# Substitutions at the interface between an antibody Fv and a DUF4926 domain-containing protein

Target, DUF4926 domain-containing protein: MQTKFKRGQKVKLLVNPDPEYIEYHEEVSDNPSEIKEIKKGSIGEINIILPNGQYHVEFHDKDGNAIAYVPMAEESLEAAE

Starting design, an antibody Fv with each chain numbered sequentially: VH: EVQLVQSGPELKKPGASVKVSCKASGYSFTNMFINWVRQAPGQGLEWMGWIYTLLDIPTYADDFKGRFVFSLDTSVSTAYLQISSLKAEDTAVYYCERLGWGDNWGQGTLVTVSS VL: DIQVTQSPSSLSASVGDRVTITCITSTDVEDYYNWYQQKPGKVPKLLISGKNGFTPGVPSRFSGSGSGTDFTLTISSLQPEDVATYYCLQWNDSADTFGQGTKVEIK

This is the structural model for those sequences.
């Protein structure tokens, strides 16, 4: 399957993700009020291209720490670089 | 505390089947990956593949396409490896590993195949 | 699948020595590589990821360098507890590949 984005590519969310599918880091889950909200316009990085053509997207806080994974459809993403 | 607890050792004859379990606890099981890694006695590590736990989507290394099947029961946070038509060369320790936040390995399951 | 060649296959060094283990991949894997330590009778343990950095609790004498096709694990001052087999892993493709391992011993 040919895909639009590659691993490591920066992408921007075109829609708010479904909160049910956001997987927060264990430490982040313990203190959610300090977490940057993941929403339309948020910048993430392609972590894994899934066999169904969706993307496992990784998000970071302002210090560069990984805070969440979110599965996203290709049409819900655009290149951010 | 994240833990992956695997089922106990198995002694099998050639041609039989085996199903190894890997029960996860201490984290949200969905939206992560479970790796399966083989280590034959005295040998190095072999990556067998992974399964994406949110969508139950397996990916297999080339040498493990066929007799090796990954599956899930998300209601009990458990991943499974099934090996059919067992051969003597399948004798190995089989590990599950959580790929995601940090590095967590199961204790390994020895499968011994001998006549 | 991407080929990974790890060298040396074994080495013996004195306590305090600098030890270097190298992996070479058949294609560019960028920084998508890991180094694992497996002590005798134990499960493997992730030490270093080129992408994600050090595992918490890994001693500072362990370092990783390189990107693309050549990667190096260095132990700046070998200690007795570092006796283990070390593996590199590339994970830049849909299928991961381990190196064949490097057995490290104290002479």
């Amino acid at each position: 399957m040919q895909t639009k984005f590659k691993r490591g590519q920066k992408v921007k969310l075109l829609v708010n993700p479904d909160p049910e599918y956001i997987e927060y880091h264990e430490e982040v889950s313990d203190n959610p009020s300090e977490i940057k909200e993941i929403k339309k316009g948020s910048i993430g990085e392609i972590n894994i291209i899934l066999p169904n053509g969706q993307y496992h997207v990784e998000f970071h806080d302002k210090d560069g720490n990984a805070i969440a994974y979110v599965p996203m459809a290709e049409e819900s993403l655009e290149a951010a670089e | 505390e994240v833990q992956l607890v695997q089922s106990g050792p198995e002694l099998k004859k050639p041609g039989a089947s085996v199903k190894v379990s890997c029960k996860a606890s201490g984290y949200s099981f969905t939206n992560m990956f479970i790796n399966w890694v083989r280590q034959a006695p005295g040998q190095g590590l072999e990556w067998m593949g992974w399964i994406y736990t949110l969508l139950d989507i397996p990916t297999y290394a080339d040498d493990f396409k066929g007799r090796f099947v990954f599956s899930l029961d998300t209601s009990v946070s458990t991943a499974y490896l099934q090996i059919s038509s067992l051969k003597a060369e399948d004798t190995a320790v089989y590990y599950c590993e959580r790929l995601g936040w940090g590095d967590n390995w199961g204790q390994g399951t020895l499968v011994t195949v001998s006549s | 699948d991407i080929q990974v060649t790890q060298s040396p296959s074994s080495l013996s060094a004195s306590v305090g020595d600098r030890v270097t283990i190298t992996c070479i991949t058949s294609t560019d894997v960028e920084d998508y590589y890991n180094w694992y330590q497996q002590k005798p009778g134990k499960v493997p343990k992730l030490l270093i990821s080129g992408k994600n950095g050090f595992t918490p609790g890994v001693p500072s004498r362990f370092s990783g360098s390189g990107s693309g096709t050549d990667f190096t694990l260095t132990i700046s001052s070998l200690q007795p507890e570092d006796v283990a087999t070390y593996y590199c892993l590339q994970w830049n493709d849909s299928a991961d590949t381990f190196g064949q391992g490097t057995k490290v011993e104290i002479k």

All structures and outcomes below are computational predictions; no binding has been measured in an assay.

## 1. Heavy-chain Y52R

The first candidate carries one substitution in CDR-H2, heavy-chain Y52R, and its computed binding goes down. In the starting design, Y52 lies against L50 and H56 of the target. The model does not place R52 reliably, so its new contacts cannot be read. A likely reason for the loss is that a flexible, charged side chain replaces an aromatic ring beside the nonpolar L50. The starting design remains the working design.

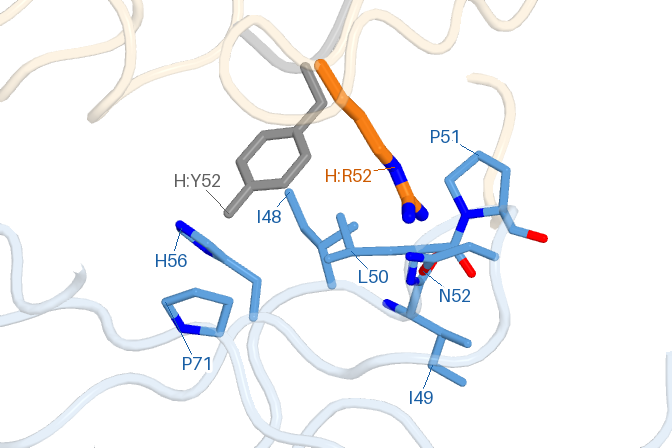
Heavy-chain Y52R laid onto the earlier design's pose, near target residues L50, P51 and H56, with the old side chain in gray, the new one in orange and the target in blue. Here and below, any dashes link polar atoms that lie close in one sampled model; the discussion ignores those that don't recur across predictions.

## 2. Heavy-chain N31F and W101R

This candidate joins N31F in CDR-H1 to W101R in CDR-H3, both in the heavy chain. The pair is predicted to be deleterious. Before the change, the N31 side chain hydrogen-bonds to the target backbone at Y21 and Y69 and also to H56, while W101 covers a broad patch from Y24 to E26 and from A66 to Y69. Neither new side chain is placed with confidence. Phenylalanine cannot make side-chain hydrogen bonds like those of N31, and arginine lacks tryptophan's broad aromatic surface, so either change could plausibly contribute. The candidate does not separate them, and the working design is unchanged.

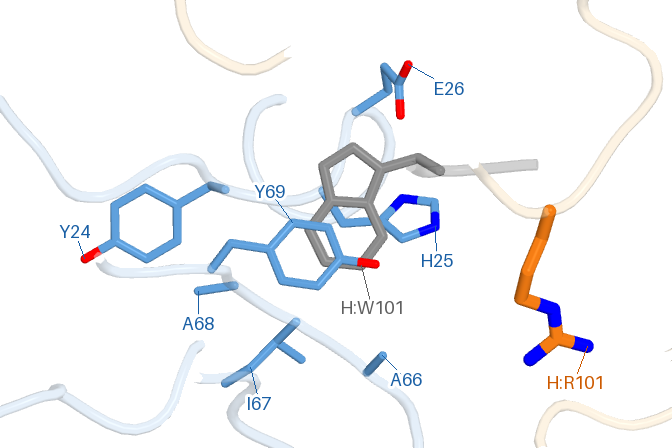
Heavy-chain W101R laid onto the earlier design's pose, near target residues Y24, H25, E26, A66, I67, A68 and Y69.

## 3. Heavy-chain S28I

Heavy-chain S28I, in CDR-H1, makes computed binding go up by a large margin. S28 had a hydrogen bond to target E23; I28 gives it up and makes no lasting target contact of its own. The visible gains are at neighboring positions. The backbone of heavy-chain M32 now hydrogen-bonds to E23, its side chain reaches H56, and the N31 side chain bonds to the backbone of Y24 instead of Y21. These shifts may account for part of the improvement, but the contacts do not show why isoleucine would cause them. S28I enters the working design.

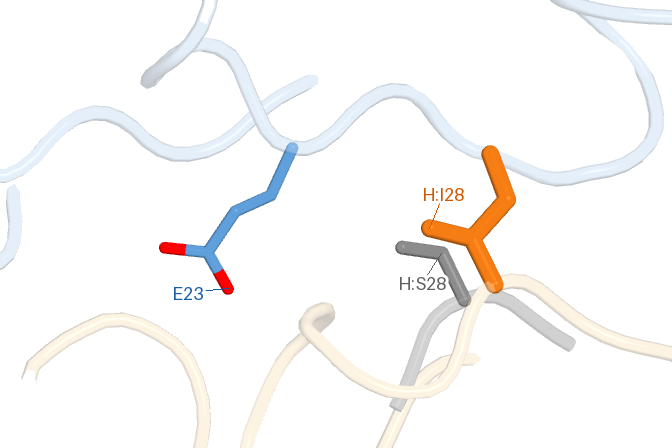
Heavy-chain S28I, near target residue E23.

## 4. Heavy-chain F33D

With heavy-chain F33D in CDR-H1, the modelled interface deteriorates sharply. F33 sits among I48, L50 and H56 of the target, a largely nonpolar setting. D33 has no reliable modelled position. The probable cause is the exchange of a large hydrophobic ring for a small, negatively charged side chain that gains little from isoleucine and leucine neighbors. The working design keeps F33.

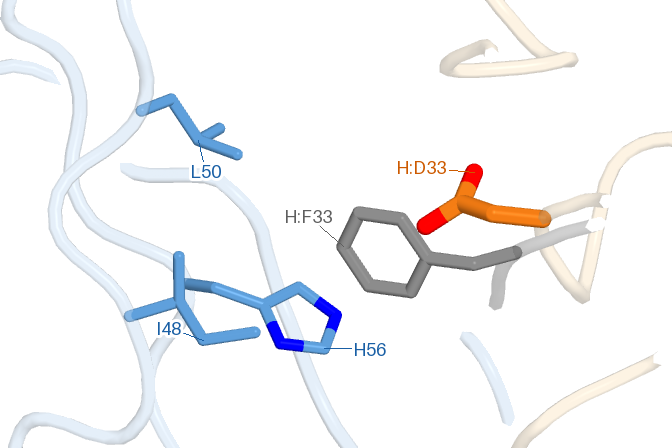
Heavy-chain F33D laid onto the earlier design's pose, near target residues I48, L50 and H56.

## 5. Heavy-chain Y27R, M32Y, L55W and W101T

Four heavy-chain substitutions arrive together here: Y27R and M32Y in CDR-H1, L55W in CDR-H2 and W101T in CDR-H3. Computed binding goes down by a large margin. In the working design, Y27 only grazes E26, M32 bonds to E23 through its backbone and touches H56 and Y69, L55 rests on Y21 and P71, and W101 spans the patch around Y24 to E26 and A66 to Y69. None of the four replacements is confidently placed. Threonine is far smaller than tryptophan, so lost contact area at position 101 is a plausible factor, but the individual effects cannot be separated. Nothing is carried forward.

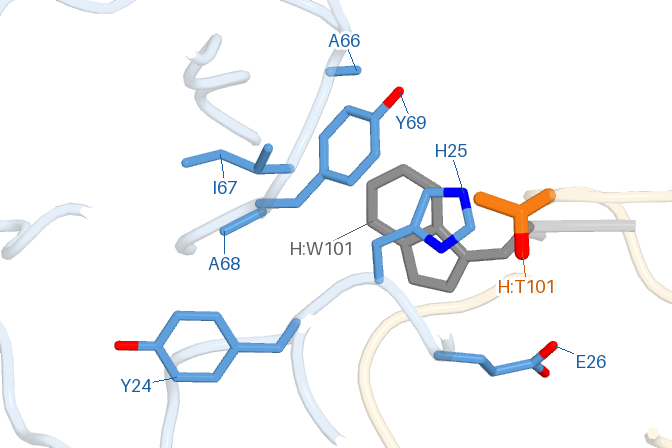
Heavy-chain W101T laid onto the earlier design's pose, near target residues Y24, H25, E26, A66, I67, A68 and Y69.

## 6. Heavy-chain P58V and light-chain D31R

One substitution falls in each chain: heavy-chain P58V in CDR-H2 and light-chain D31R in CDR-L1. Together they are predicted to be beneficial. Position 58 brushes P51 before and after, and neither D31 nor R31 holds a steady target contact in these models. Elsewhere, heavy-chain W50 moves from I48 to P51, and light-chain K51 exchanges its salt bridge with E45 for one with E58. Removing a negative charge near these acidic target residues may help, though the pair leaves the credit undivided. Both substitutions join the working design.

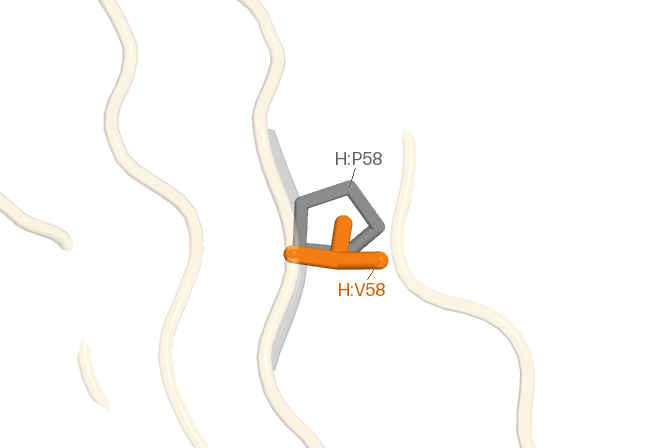
Heavy-chain P58V, with no target residue close enough to be drawn.

## 7. Heavy-chain W101F and light-chain Y32F

Heavy-chain W101F in CDR-H3 is combined with light-chain Y32F in CDR-L1, and computed binding goes down by a large margin. F101 covers much the same patch as W101 and adds E23, but loses the side-chain hydrogen bond to the backbone of Y24. At light-chain position 32, both tyrosine and phenylalanine lie on R7. The lost hydrogen bond is one possible reason for the drop, since phenylalanine's side chain cannot form one. The pair alone cannot assign the blame, and the working design stands.

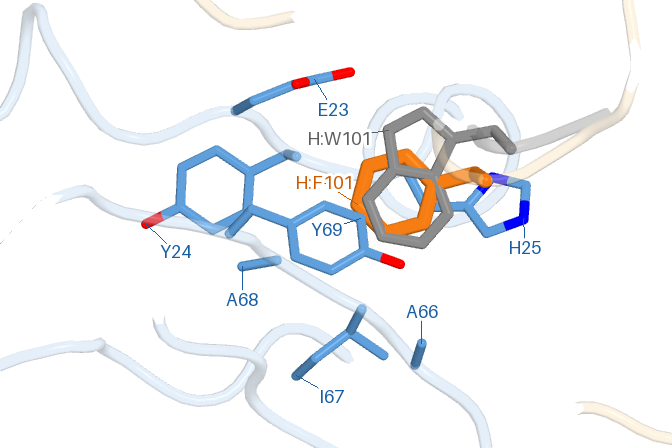
Heavy-chain W101F, near target residues E23, Y24, H25, A66, I67, A68 and Y69.

## 8. Heavy-chain G26S

A single substitution in CDR-H1, heavy-chain G26S, is predicted to be deleterious. G26 makes only slight contact with target E26, and S26 makes no steady one. The larger differences are nearby: heavy-chain I28 now leans on E26, while M32 loses its backbone hydrogen bond to E23 and its contacts with H56 and Y69. Serine's added bulk may disturb the local arrangement of the loop. G26 is retained.

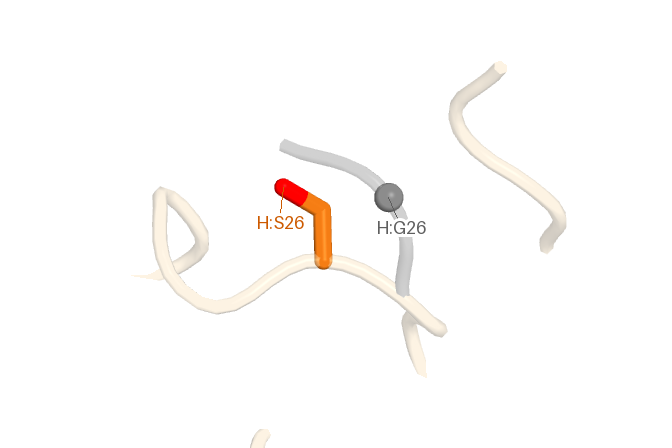
Heavy-chain G26S, with no target residue close enough to be drawn.

## 9. Heavy-chain W101F

Heavy-chain W101F now appears alone, and the modelled interface again deteriorates sharply. In this setting, the substitution is therefore harmful without any light-chain change. F101 still covers Y24, H25 and A66 to Y69, and it touches E23. Heavy-chain R98 even gains a salt bridge with E23. Against this, the side-chain hydrogen bond to the Y24 backbone disappears, and M32 loses its backbone bond to E23 along with its contacts to H56 and Y69. The smaller ring may support the surrounding loops less well. W101 stays in the working design.

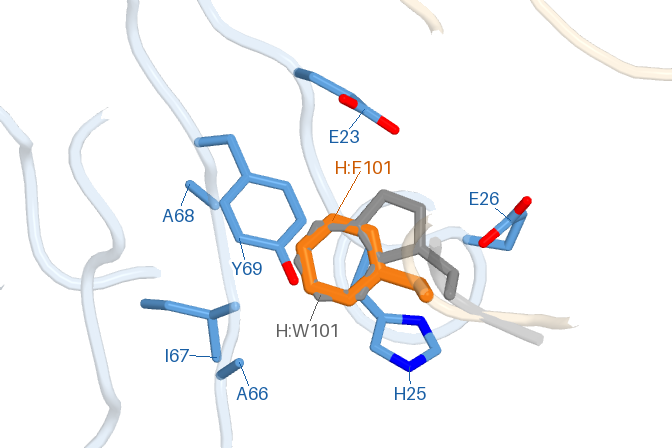
Heavy-chain W101F, near target residues E23, H25, E26, A66, I67, A68 and Y69.

## 10. Heavy-chain Y27N and L55I

Y27N in CDR-H1 and L55I in CDR-H2, both in the heavy chain, are tested as a pair. Computed binding falls by a large margin. N27 gains a hydrogen bond to target E26, where Y27 had only a marginal contact. I55, however, leaves Y21 and P71 and merely skims N52 and Q54, and the M32 backbone bond to E23 is lost. Leucine and isoleucine are equally nonpolar, so a difference in side-chain shape may explain the lost contacts at position 55. The share of each substitution remains unknown, and neither is kept.

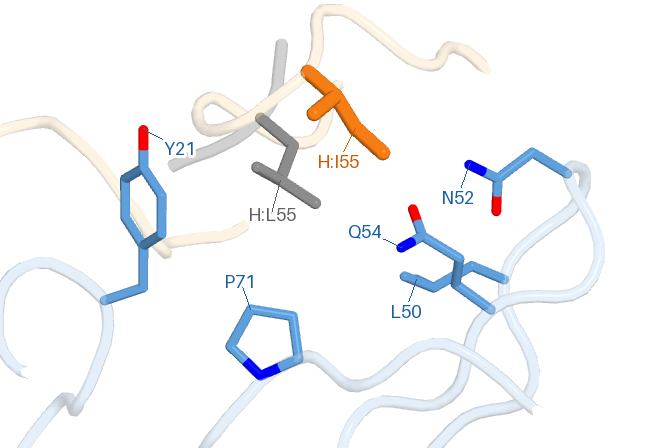
Heavy-chain L55I, near target residues Y21, L50, N52, Q54 and P71.

## 11. Heavy-chain I57L

Heavy-chain I57L, in CDR-H2, is predicted to be beneficial. I57 contacts P51 and N52 of the target; L57 keeps both and adds L50. The extra nonpolar contact offers a simple explanation, with leucine's differently branched side chain reaching a leucine on the target. L57 becomes part of the working design.

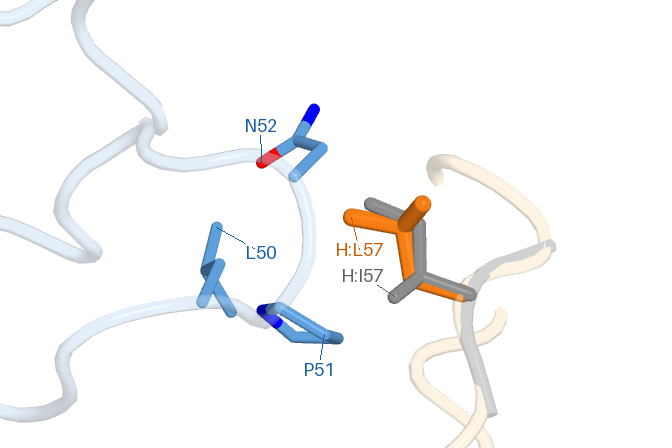
Heavy-chain I57L, near target residues L50, P51 and N52.

## 12. Heavy-chain M32G, V58T, L99T and W101F

This candidate changes four heavy-chain positions: M32G in CDR-H1, V58T in CDR-H2, and L99T and W101F in CDR-H3. The modelled interface improves. G32 gives up the side-chain contacts with H56 and Y69 but keeps the backbone hydrogen bond to E23, which needs no side chain. T58 still only brushes P51, and position 99 has no steady target contact either way. F101 covers E23 to H25 and A66 to Y69.

W101F was strongly unfavorable by itself in an earlier working design, so its effect appears to depend on its surroundings. Which companion change matters is not resolved. All four substitutions are carried forward.

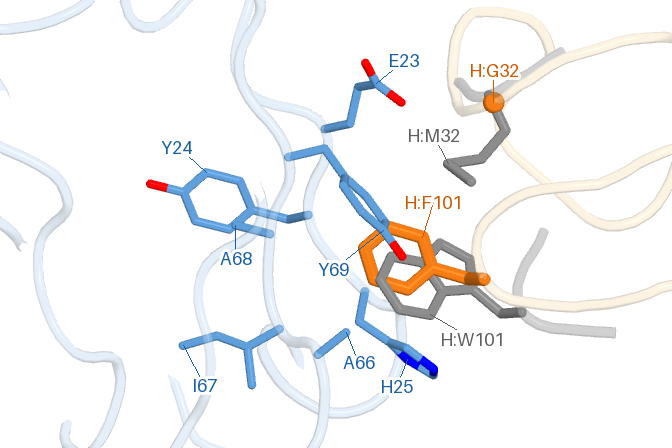
Heavy-chain W101F and M32G, near target residues E23, Y24, H25, A66, I67, A68 and Y69.

## 13. Light-chain Y32F

Light-chain Y32F, in CDR-L1, is predicted to be neutral when tested alone. Tyrosine and phenylalanine both rest on target R7, and no other change in contact stands out. The shared aromatic ring probably supplies most of what this position offers, with the hydroxyl group adding little. Y32 remains in the working design.

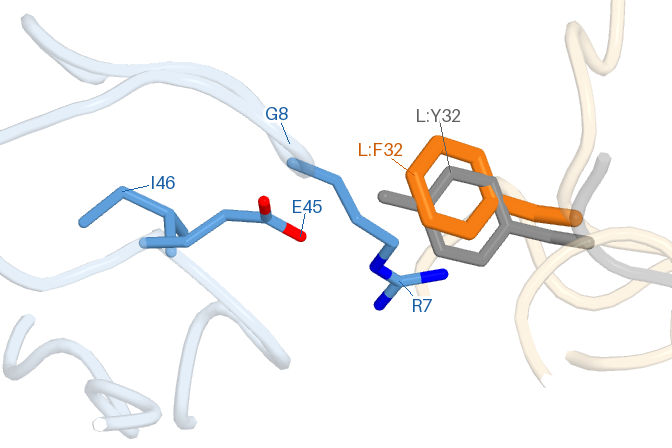
Light-chain Y32F, near target residues R7, G8, E45 and I46.

## 14. Light-chain R31Y

Computed binding is essentially unchanged by light-chain R31Y in CDR-L1. In the current model, R31 forms a salt bridge with target E45, whereas Y31 has no steady target contact. The loss of an opposite-charge pair might be expected to cost something, yet the prediction shows no clear penalty. This salt bridge may be exposed and contribute little. R31 is kept.

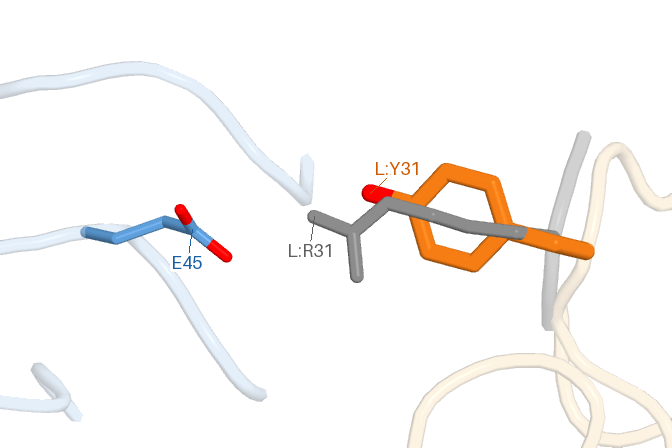
Light-chain R31Y, near target residue E45.

## 15. Heavy-chain L54R

Heavy-chain L54R, in CDR-H2, is also predicted to be neutral. L54 touches Y21, E23 and P71 of the target. R54 stays on Y21, drops the other two, and gains a side-chain hydrogen bond to the backbone of E20. The new polar contact may offset the lost nonpolar ones. The working design retains L54.

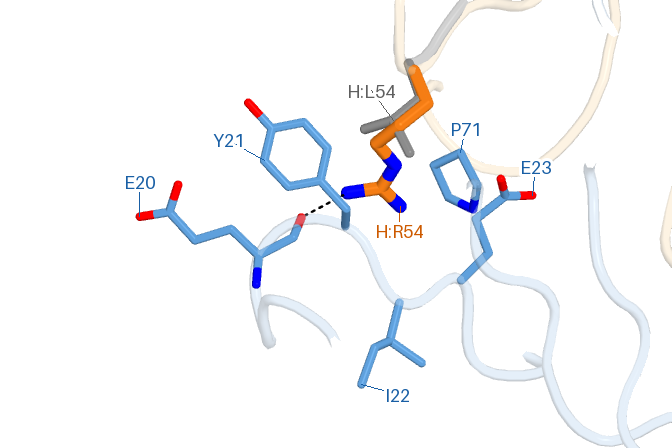
Heavy-chain L54R, near target residues E20, Y21, I22, E23 and P71.

## 16. Heavy-chain L57V with light-chain Y32R, K51H and N92F

Heavy-chain L57V in CDR-H2 is joined by three light-chain substitutions: Y32R in CDR-L1, K51H in CDR-L2 and N92F in CDR-L3. Computed binding goes down. V57 loses L50 while keeping P51 and N52. R32 pairs with E45 but brings its positive charge close to R7, and H51 has only marginal contact with E45 and E58 in place of K51's salt bridge with E58. On the other side of the balance, the backbones of light-chain F92 and D93 hydrogen-bond to R7. Charge repulsion at R7 is one plausible contributor among several, and the combination isolates none. The working design is unchanged.

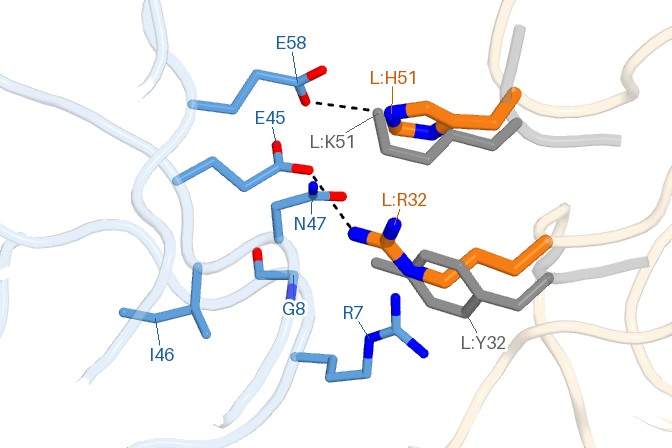
Light-chain Y32R and K51H, near target residues R7, G8, E45, I46, N47 and E58.

## Final design

The best design overall is the one reached with candidate 12. Relative to the start, it carries heavy-chain S28I, M32G, I57L, P58T, L99T and W101F, plus light-chain D31R. Its computed binding is far better than that of the starting design, and its interface is modelled with confidence.

Final design: VH: EVQLVQSGPELKKPGASVKVSCKASGYIFTNGFINWVRQAPGQGLEWMGWIYTLLDLTTYADDFKGRFVFSLDTSVSTAYLQISSLKAEDTAVYYCERTGFGDNWGQGTLVTVSS VL: DIQVTQSPSSLSASVGDRVTITCITSTDVERYYNWYQQKPGKVPKLLISGKNGFTPGVPSRFSGSGSGTDFTLTISSLQPEDVATYYCLQWNDSADTFGQGTKVEIK

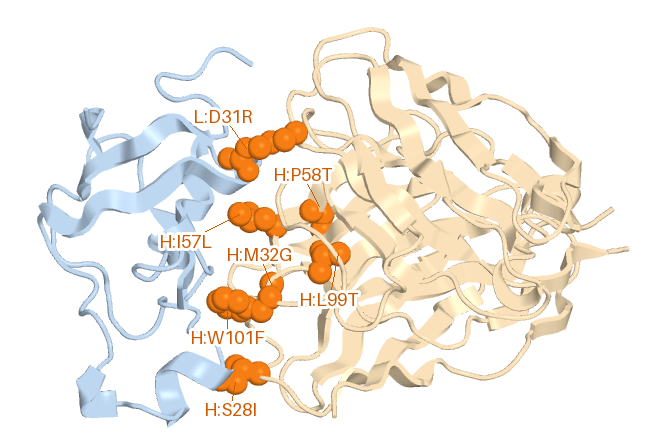
The whole final complex, with the target in pale blue, the binder in pale orange and the side chains that differ from the start as orange spheres.

## What this target favors in a binder

The predictions favor a heavy chain that lays nonpolar and aromatic side chains over the target's strands. F33 belongs against I48, L50 and H56, where an acid is strongly unfavorable. Y52 serves L50 and H56, and arginine is a poor substitute. Leucine at position 57 is preferred to isoleucine; valine appears only in an unfavorable combination. L55 covers Y21 and P71, though its replacements were never tested alone. Position 54 is more tolerant, accepting leucine or arginine.

Heavy-chain position 101 favors an aromatic side chain across Y24, H25 and A66 to Y69. Whether tryptophan or phenylalanine suits it better depends on the rest of the design, and arginine and threonine appear only in unfavorable combinations. In CDR-H1, isoleucine is preferred to serine at position 28 and glycine to serine at position 26. Glycine at position 32 is compatible with the backbone bond to E23, although its own benefit is not isolated.

On the light chain, an aromatic ring at position 32 suits R7, with tyrosine and phenylalanine equivalent. Arginine there risks repulsion, but was tested only alongside other changes. K51 offers a positive charge to E45 or E58, and its value has not been isolated. At position 31, arginine and tyrosine perform alike, so the salt bridge to E45 appears optional. Overall, the predictions advise against placing charge in the nonpolar center, bringing positive charge up to R7, or assuming that a substitution will behave the same way in every background.